Q: How does a small binder grip a patch of methionine, leucine and proline that is hemmed in by glutamates and arginines? That is the problem at this mostly helical site on a Cse2-family CRISPR-associated protein from Methylocystaceae.

Target: MTQDSDHASAESFDRAGAAYLWWRDITGAEGGKTRGGRDRAALARLRRAAPQEAMTEEATLRLFRALRYRNPARLPRVATLATVLATIRKNNSKQKFARQIGRRNFSAEESAALKPARFRHLLDAGTDDELATAFRRAIAIVGDEANVRDVARCLLFFENEDVRRRLIFDYYAAGDDDAAQS

Starting 69-residue minibinder: MSMSFEEFLKEFTKFWEEFMKAAEKVESPDDEFTEEDFREAMRRLRERGKGSEVYEEFGRKFERVMFED

Predicted structure:
């Protein structure tokens, strides 16, 4: 099974997958190889850090390296990603993140876990602080369980118009007919 | 011993702004930014007298994590 063929896969390196592996290792989830107390302490600090503070964390720099980024211009967003992924306690690979927080059925927008006004605020985030806050809130609303790969893709490529359109599409339940197939 | 959150953000924001200007002048594409580009950016900061323990600690940590095998 090939990964999504968005702009990230044009480089042939799966950055969202690399973020998942980092999350798995730092949390110890899903067979990850945690470094014990060091990783637990780093995780605790990331959970309460603002993105700029997280830029100085070794765990964040290891994520930056794992993503095969080299230009430090990417570090603020990677720090944002680290602070957000740190709040995910369980991976949910069964659905895209925006689908999980969005409309439960096609006819009722108020059925969404994250209400539409909050979702629009998330889309309108203009700083990494705002983006981290919005994503952390959305993850908390769904019980700290989220699609780690999809969250990573959404954050790393948040400004990409195709990624933004997919977020909107998934949130407004354009794929409601998928719910009948399980 | 605790620096206030506000003081930390102010100092780190100043560092980051200067570092990004120094790095931008090296003009490397994202996938071609090298250890040499990083060292040049840090050298430029030092020549301008922009030094603090926070800046040097970050620089050493970044270099170690990014460029050590």
């Amino acid at each position: 099974m090939t990964q999504d063929s968005d702009h990230a896969s044009a480089e042939s390196f799966d950055r969202a997958g690399a973020a998942y592996l980092w999350w798995r290792d730092i949390t110890g989830a899903e067979g990850g190889k945690t470094r014990g107390g060091r990783d637990r302490a780093a995780l605790a600090r990331l959970r309460r850090a603002a993105p700029q503070e997280a830029m100085t964390e070794e765990a964040t720099l290891r994520l930056f390296r794992a993503l095969r980024y080299r230009n430090p211009a990417r570090l603020p967003r990677v720090a944002t990603l680290a602070t957000v992924l740190a709040t995910i306690r369980k991976n949910n690979s069964k659905q895209k993140f925006a689908r999980q927080i969005g409309r439960r059925n096609f006819s009722a927008e108020e059925s969404a876990a994250l209400k539409p006004a909050r979702f629009r605020h998330l889309l309108d985030a203009g700083t990494d602080d705002e983006l981290a806050t919005a994503f952390r809130r959305a993850i908390a609303i769904v019980g700290d369980e989220a699609n780690v790969r999809d969250v990573a893709r959404c954050l790393l490529f948040f400004e990409n118009e195709d990624v933004r359109r997919r977020l909107i599409f998934d949130y407004y339940a354009a794929g409601d007919d998928d719910a009948a197939q399980s | 011993m605790s620096m206030s959150f506000e003081e930390f953000l102010k100092e780190f924001t100043k560092f980051w702004e200067e570092f990004m200007k120094a790095a931008e002048k090296v003009e490397s594409p994202d996938d071609e930014f090298t250890e040499e580009d990083f060292r040049e950016a840090m050298r430029r900061l030092r020549e301008r007298g922009k030094g603090s323990e926070v800046y040097e600690e970050f620089g050493r940590k970044f270099e170690r994590v990014m460029f050590e095998d």

A: The starting design lays helices 1 and 3 across the nonpolar patch, while a loop meets the target around Asn71. All structures here are predicted, and each effect on binding is a computed judgment of the modelled interface, with nothing measured. Every variant is made from the parent sequence, meaning the best design so far, and compared with it.

Q: What does Phe5→Trp + Phe62→Tyr do?

A: It makes the design far less likely to bind, by the model. In the parent, Phe5 on helix 1 grazes target Glu53, and Phe62 on helix 3 rests against target Leu61 and Phe64. The variant cannot be placed reliably on the target, so there are no new contacts to show which larger ring is responsible.

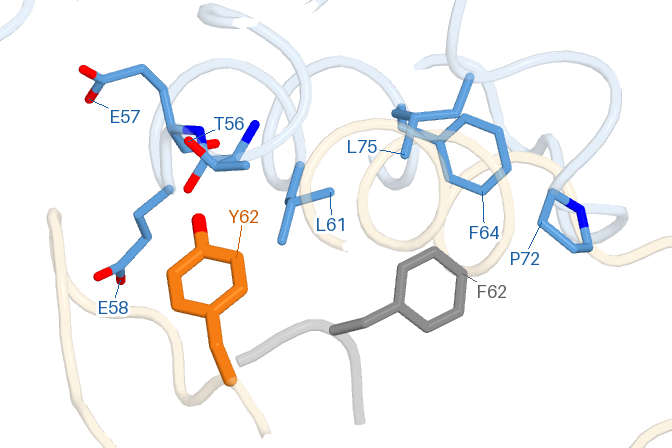
Phe62→Tyr overlaid on the parent's pose near target Leu61, Phe64 and Pro72, with the old side chain gray, the new one orange and target residues blue. Throughout, dashed lines are the polar contacts of just the one model drawn; the text follows the consensus of the predictions, so the two can differ.

Q: And Phe19→Leu + Met66→Glu?

A: This variant underperforms badly in silico and has no dependable pose. The parent's Phe19 covers target Pro72, and its Met66 lies against target Phe64 and Arg65. Removing a ring from the proline or putting a charge beside the phenylalanine could each be costly, but the pair does not separate them.

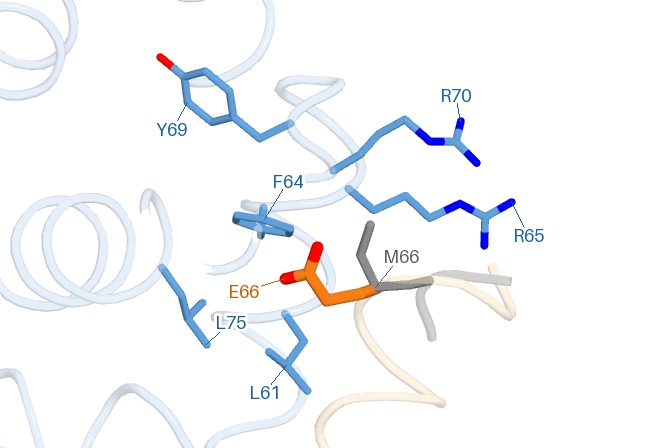
Met66→Glu overlaid on the parent's pose, near target Phe64, Arg65 and Arg70.

Q: How does Asp31→His + Lys61→Val fare?

A: By the model, binding becomes much less likely. Asp31 in the binder's loop only brushes target Arg70, whereas Lys61 hydrogen-bonds to the backbone of target Thr56 and lies along target Glu58 and Leu61. A short, branched valine may not span that gap, though the variant's placement is too uncertain to tell.

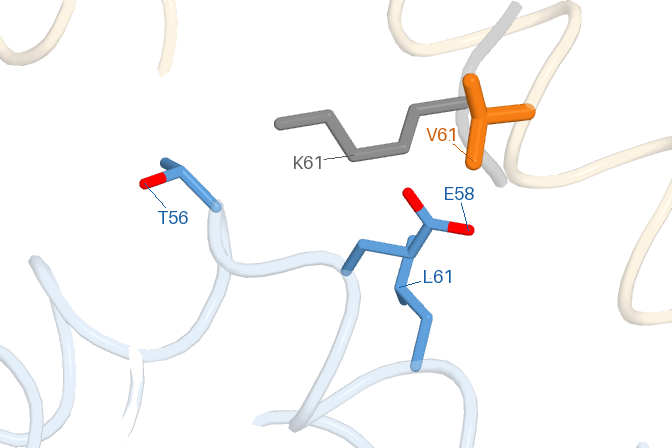
Lys61→Val beside target Thr56, Glu58 and Leu61.

Q: What about Leu9→Met + Asp69→Glu?

A: It outperforms the start in silico and becomes the parent sequence. On helix 1, Leu9 hardly reaches target Gln52, but Met9 settles against Gln52, Glu53 and Thr56. Binder residue 69 just skims target Arg65 in either form, so methionine's longer, flexible chain is the likelier cause. Elsewhere, binder Pro29 and Met66 pick up target Arg74 and Arg70 respectively, while Trp16 loses target Pro76.

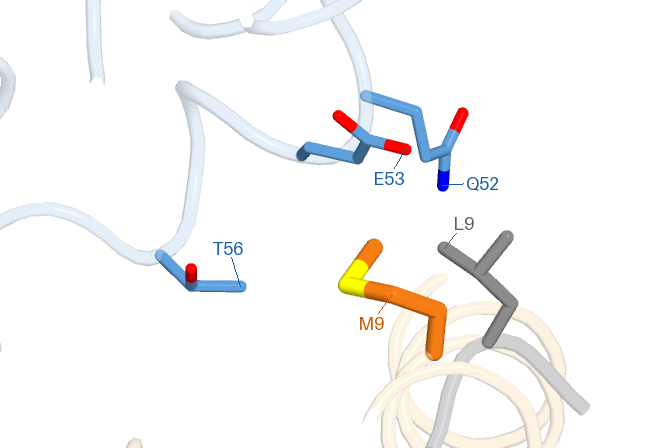
Leu9→Met near target Gln52, Glu53 and Thr56, with the old binder overlaid on the new pose.

Q: What comes of Phe8→Leu + Met9→Tyr?

A: The model rates it less likely to bind. Phe8 touches target Thr56, whereas Leu8 has no stable contact. Tyr9 keeps target Gln52 and Glu53 but also gives up Thr56. Both mutations pull away from the same threonine, which plausibly explains the decline.

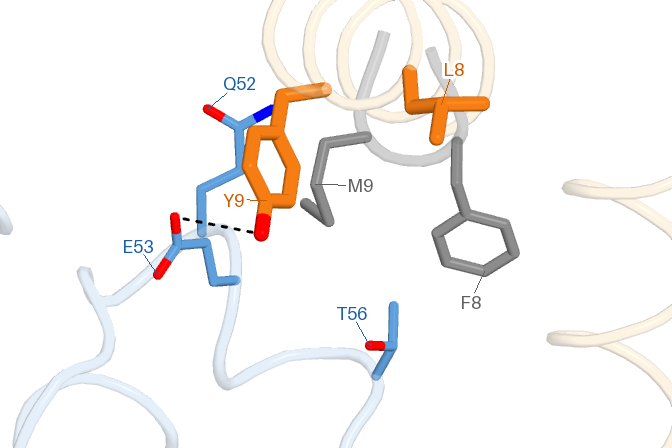
Phe8→Leu + Met9→Tyr with target Gln52, Glu53 and Thr56.

Q: And Met9→Phe + Asp37→Glu + Glu57→Lys + Glu69→Asp?

A: That set underperforms in silico, and the binder shifts on the target. Phe9 leaves methionine's partners for target Met55, Leu75 and Pro76, while binder Trp16 loses Met55 and Leu75, as though the new ring displaces it. Binder positions 37 and 57 have no lasting contact before or after, and Asp69 drops the faint touch on target Arg65.

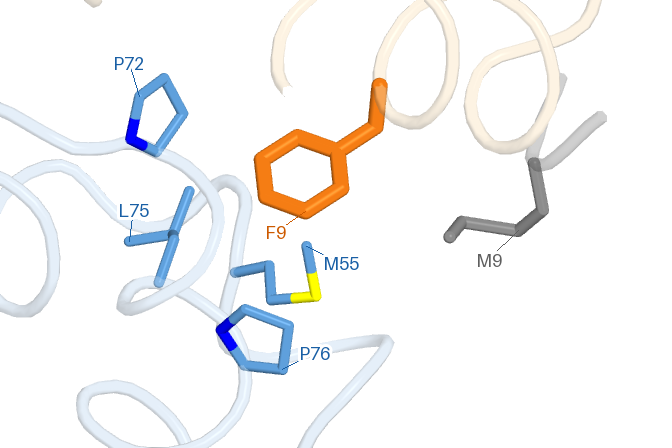
Met9→Phe near target Met55, Leu75 and Pro76, with the old binder overlaid on the new pose.

Q: How about Lys61→Leu + Phe62→Tyr?

A: This variant is more likely to bind, by the model, and both mutations are carried forward. Binder Leu61 gives up lysine's hydrogen bond but still sits against target Glu58 and Leu61, suggesting that nonpolar reach is what matters there. Tyr62 keeps the ring's contact with target Leu61, and binder Glu69 gains a salt bridge to target Arg65. Neither mutation can take sole credit, but since tyrosine is tolerated here, Trp5 becomes the main suspect in the first variant.

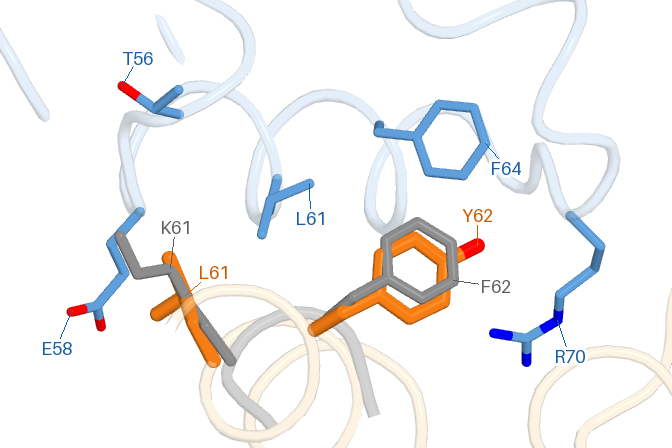
Lys61→Leu + Phe62→Tyr among target Glu58, Leu61, Phe64 and Arg70.

Q: What does Ser28→Glu + Phe58→Trp give?

A: It gives a design that underperforms the parent in silico. Glu28 loses the backbone hydrogen bond that serine makes to target Asn71, and binder Asp30 replaces Asp31 in bonding to that asparagine. On helix 3, Trp58 trades packing against target Thr56 and Leu61 for Leu75 and a hydrogen bond to the Met55 backbone. Either the rearranged loop or the bulkier ring could be at fault.

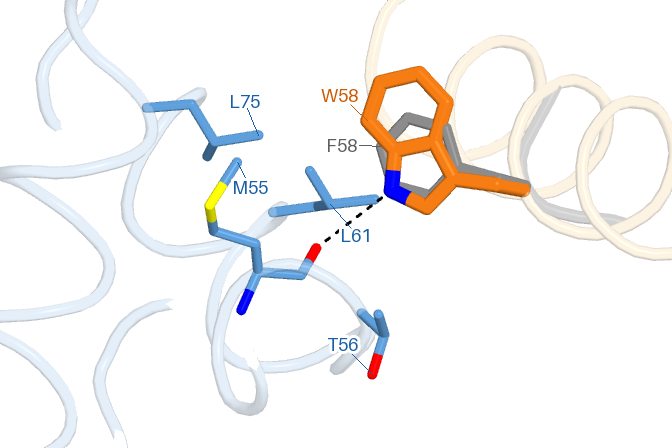
Phe58→Trp with target Met55, Thr56, Leu61 and Leu75.

Q: And Pro29→Trp + Phe58→Tyr?

A: Binding is less likely, by the model. Tyr58 retains target Thr56 and Leu61 and adds a hydrogen bond to the Met55 backbone, so the loop looks the more probable culprit. There, Pro29 leans on target Arg74 and bonds through its backbone to Asn71, while Trp29 merely grazes Asn71. Binder Ser28, Asp31 and Phe33 lose their hold on that asparagine too, perhaps because the rigid proline shapes the loop.

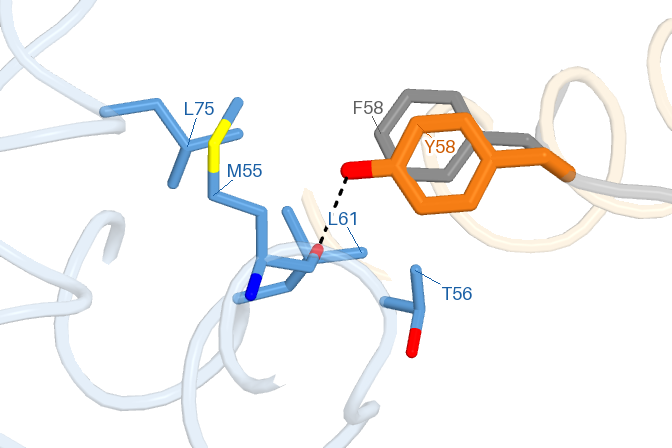
Phe58→Tyr with target Met55, Thr56, Leu61 and Leu75.

Q: What happens with Phe5→Arg + Phe19→Leu?

A: In silico, it underperforms. Arg5 turns a packing contact with target Glu53 into a salt bridge, but Leu19 scarcely reaches target Pro72. Two loop hydrogen bonds to target Asn71 and the salt bridge to target Arg65 also disappear. Aromatic faces stack well on proline, which may be why both variants containing Leu19 do poorly.

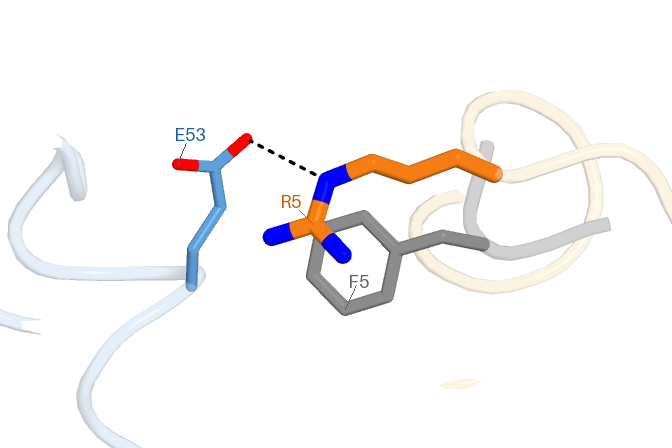
Phe5→Arg beside target Glu53.

Q: What about Lys14→Glu + Ala22→Glu + Ala23→Val + Met66→Val?

A: Together they make binding more likely, by the model, and form the new parent sequence. Val23 reaches target Pro72, which alanine does not, and binder Phe38 joins it there. Val66 keeps target Phe64, now packing against Arg70 and making a backbone hydrogen bond to Arg65, the reverse of methionine's arrangement. Binder Trp16 regains target Pro76, although Glu69 loses its salt bridge. Neither new glutamate has a steady partner on the target, so fuller burial of Pro72 is a reasonable but unproven explanation.

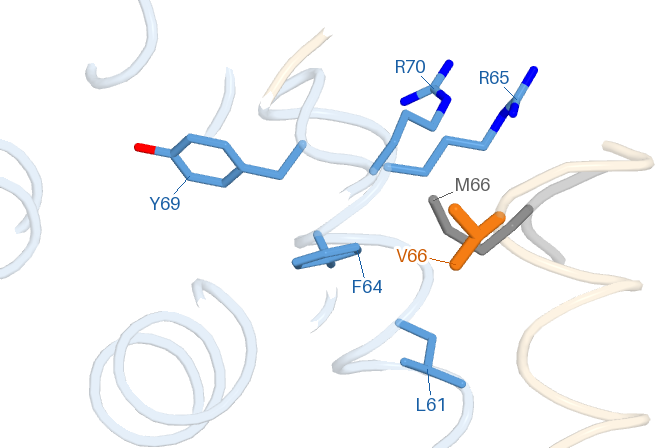
Met66→Val near target Phe64, Arg65 and Arg70.

Q: How does Phe33→Gln + Val65→Tyr do?

A: It underperforms by a wide margin in silico, leaving no trustworthy pose. In the parent, Phe33 spans target Arg70, Asn71 and Pro72, and Val65 nestles among target Glu58, Leu61 and Arg62. Glutamine removes a broad nonpolar face, and tyrosine may be too big for valine's space; either could be enough.

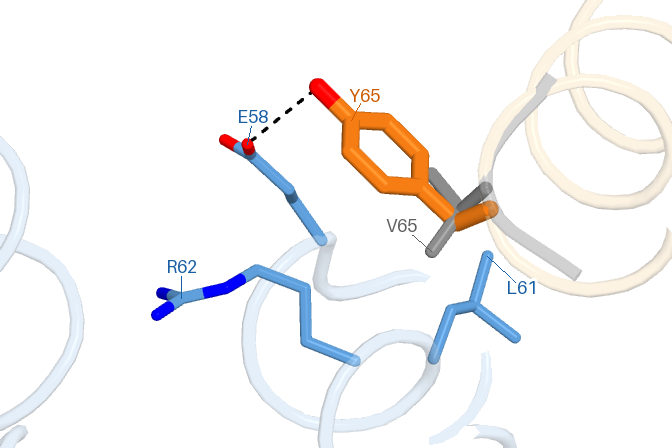
Val65→Tyr among target Glu58, Leu61 and Arg62.

Q: And Trp16→Asp + Leu61→Val?

A: The model finds this variant less likely to bind. Trp16 covers target Met55, Pro72, Leu75 and Pro76, a greasy surface ill suited to a small charged group, and Asp16 only skims target Gln52 and Met55. Val61 likewise keeps just a light touch on target Glu58 and Leu61. Lost packing at both positions probably contributes.

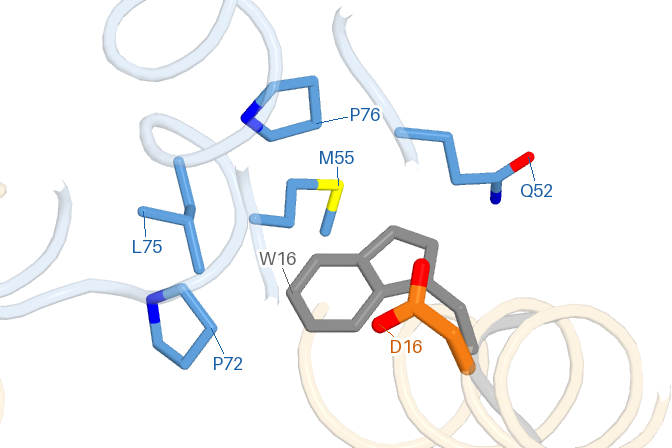
Trp16→Asp with target Met55, Pro72, Leu75 and Pro76.

Q: What is the effect of Arg64→Lys + Glu69→Asp?

A: It performs about the same in silico, so the parent stays. Arg64 forms a salt bridge with target Glu58 but also sits near the like charge of target Arg62. Lys64 does neither, so the lost attraction and lost repulsion may cancel. Asp69 exchanges a backbone hydrogen bond to target Arg65 for a glancing contact.

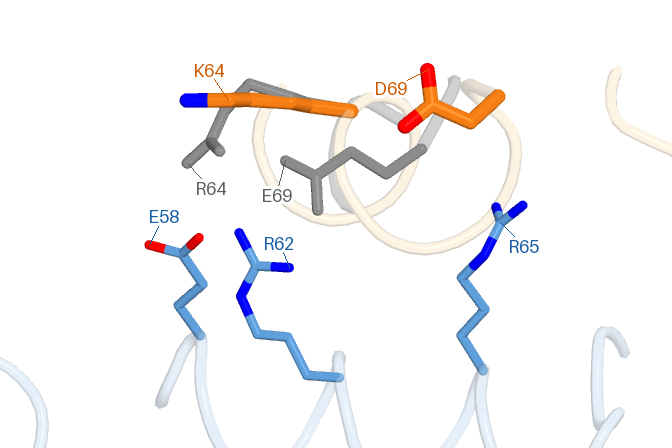
Arg64→Lys + Glu69→Asp with target Glu58, Arg62 and Arg65.

Q: And Ser28→Ala + Tyr55→Leu?

A: This pair outperforms the parent in silico and is kept. The mutated residues' own contacts do not explain why: binder position 28 brushes target Asn71 either way, and position 55 has no stable target contact. The effect may be indirect, since binder Phe12 and Thr13 now meet target Gln52, and Asp30 meets target Tyr69.

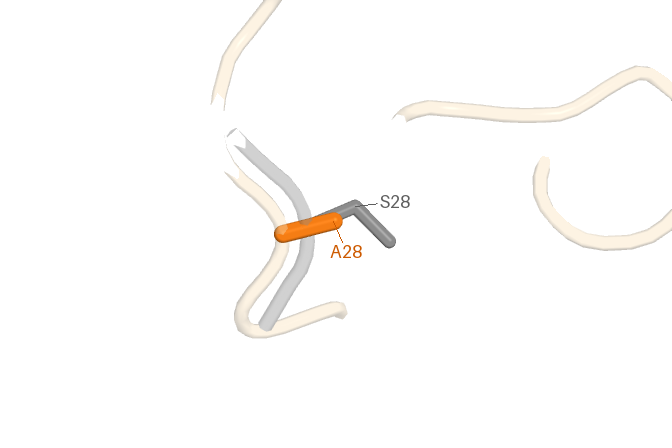
Ser28→Ala, with no target residue near enough to be drawn.

Q: What does Phe33→Asp + Arg64→Ala do?

A: It leaves the design far less likely to bind, by the model. Asp33 loses all of the ring's packing against target Arg70, Asn71 and Pro72, and Ala64 loses the salt bridge to target Glu58. The Lys64 variant sheds that bridge with little consequence, which points to Phe33 as the more important loss.

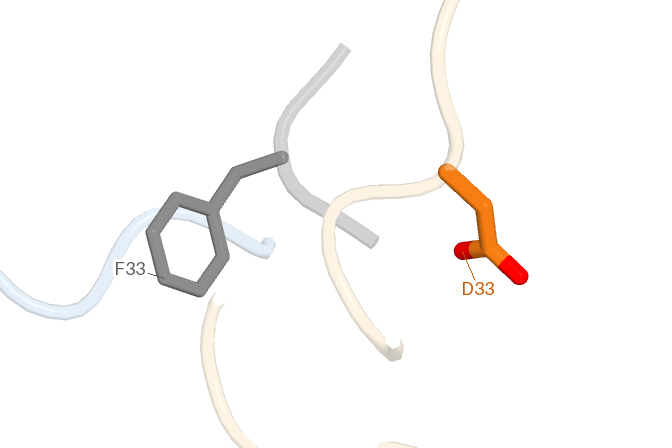
Phe33→Asp with the old binder overlaid on the new pose and no target residue near enough to be drawn.

Q: Which design comes out best overall?

A: The one that adds Ser28→Ala + Tyr55→Leu to the mutations already kept, which supply Met9, Glu14, Glu22, Val23, Leu61, Tyr62, Val66 and Glu69. It far outperforms the start in silico, and its interface is predicted with confidence.

Final design: MSMSFEEFMKEFTEFWEEFMKEVEKVEAPDDEFTEEDFREAMRRLRERGKGSEVLEEFGRLYERVVFEE

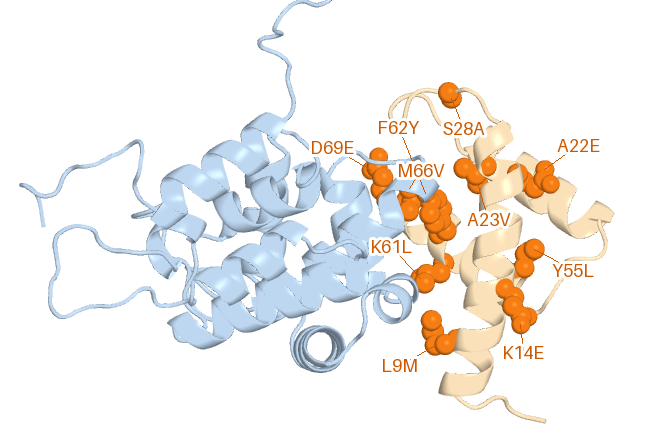
The final complex, with the target pale blue, the binder pale orange and side chains that differ from the start as orange spheres.

Q: So what does this target want from a binder?

A: The predictions favor well-fitted nonpolar coverage, though mutations come in groups here, so each position's role is inferred. Target Pro72 is the hub, surrounded by binder aromatics at 16, 19, 33, 38 and 62, plus Met20 and Val23. Around target Thr56, the model prefers Phe8, Phe12 and a flexible Met9. Helix 3 does best with Phe58, leucine's reach at 61 and compact valines at 65 and 66, while its Tyr62 hydrogen-bonds to the backbone of target Arg70.

The predictions disfavor polar replacements at binder positions 16 and 33, smaller side chains at 8, 19 and 61, rings at 9 and 65, and bulky or charged substitutions at 28 and 29. An extra salt bridge or hydrogen bond does not appear to make up for lost packing.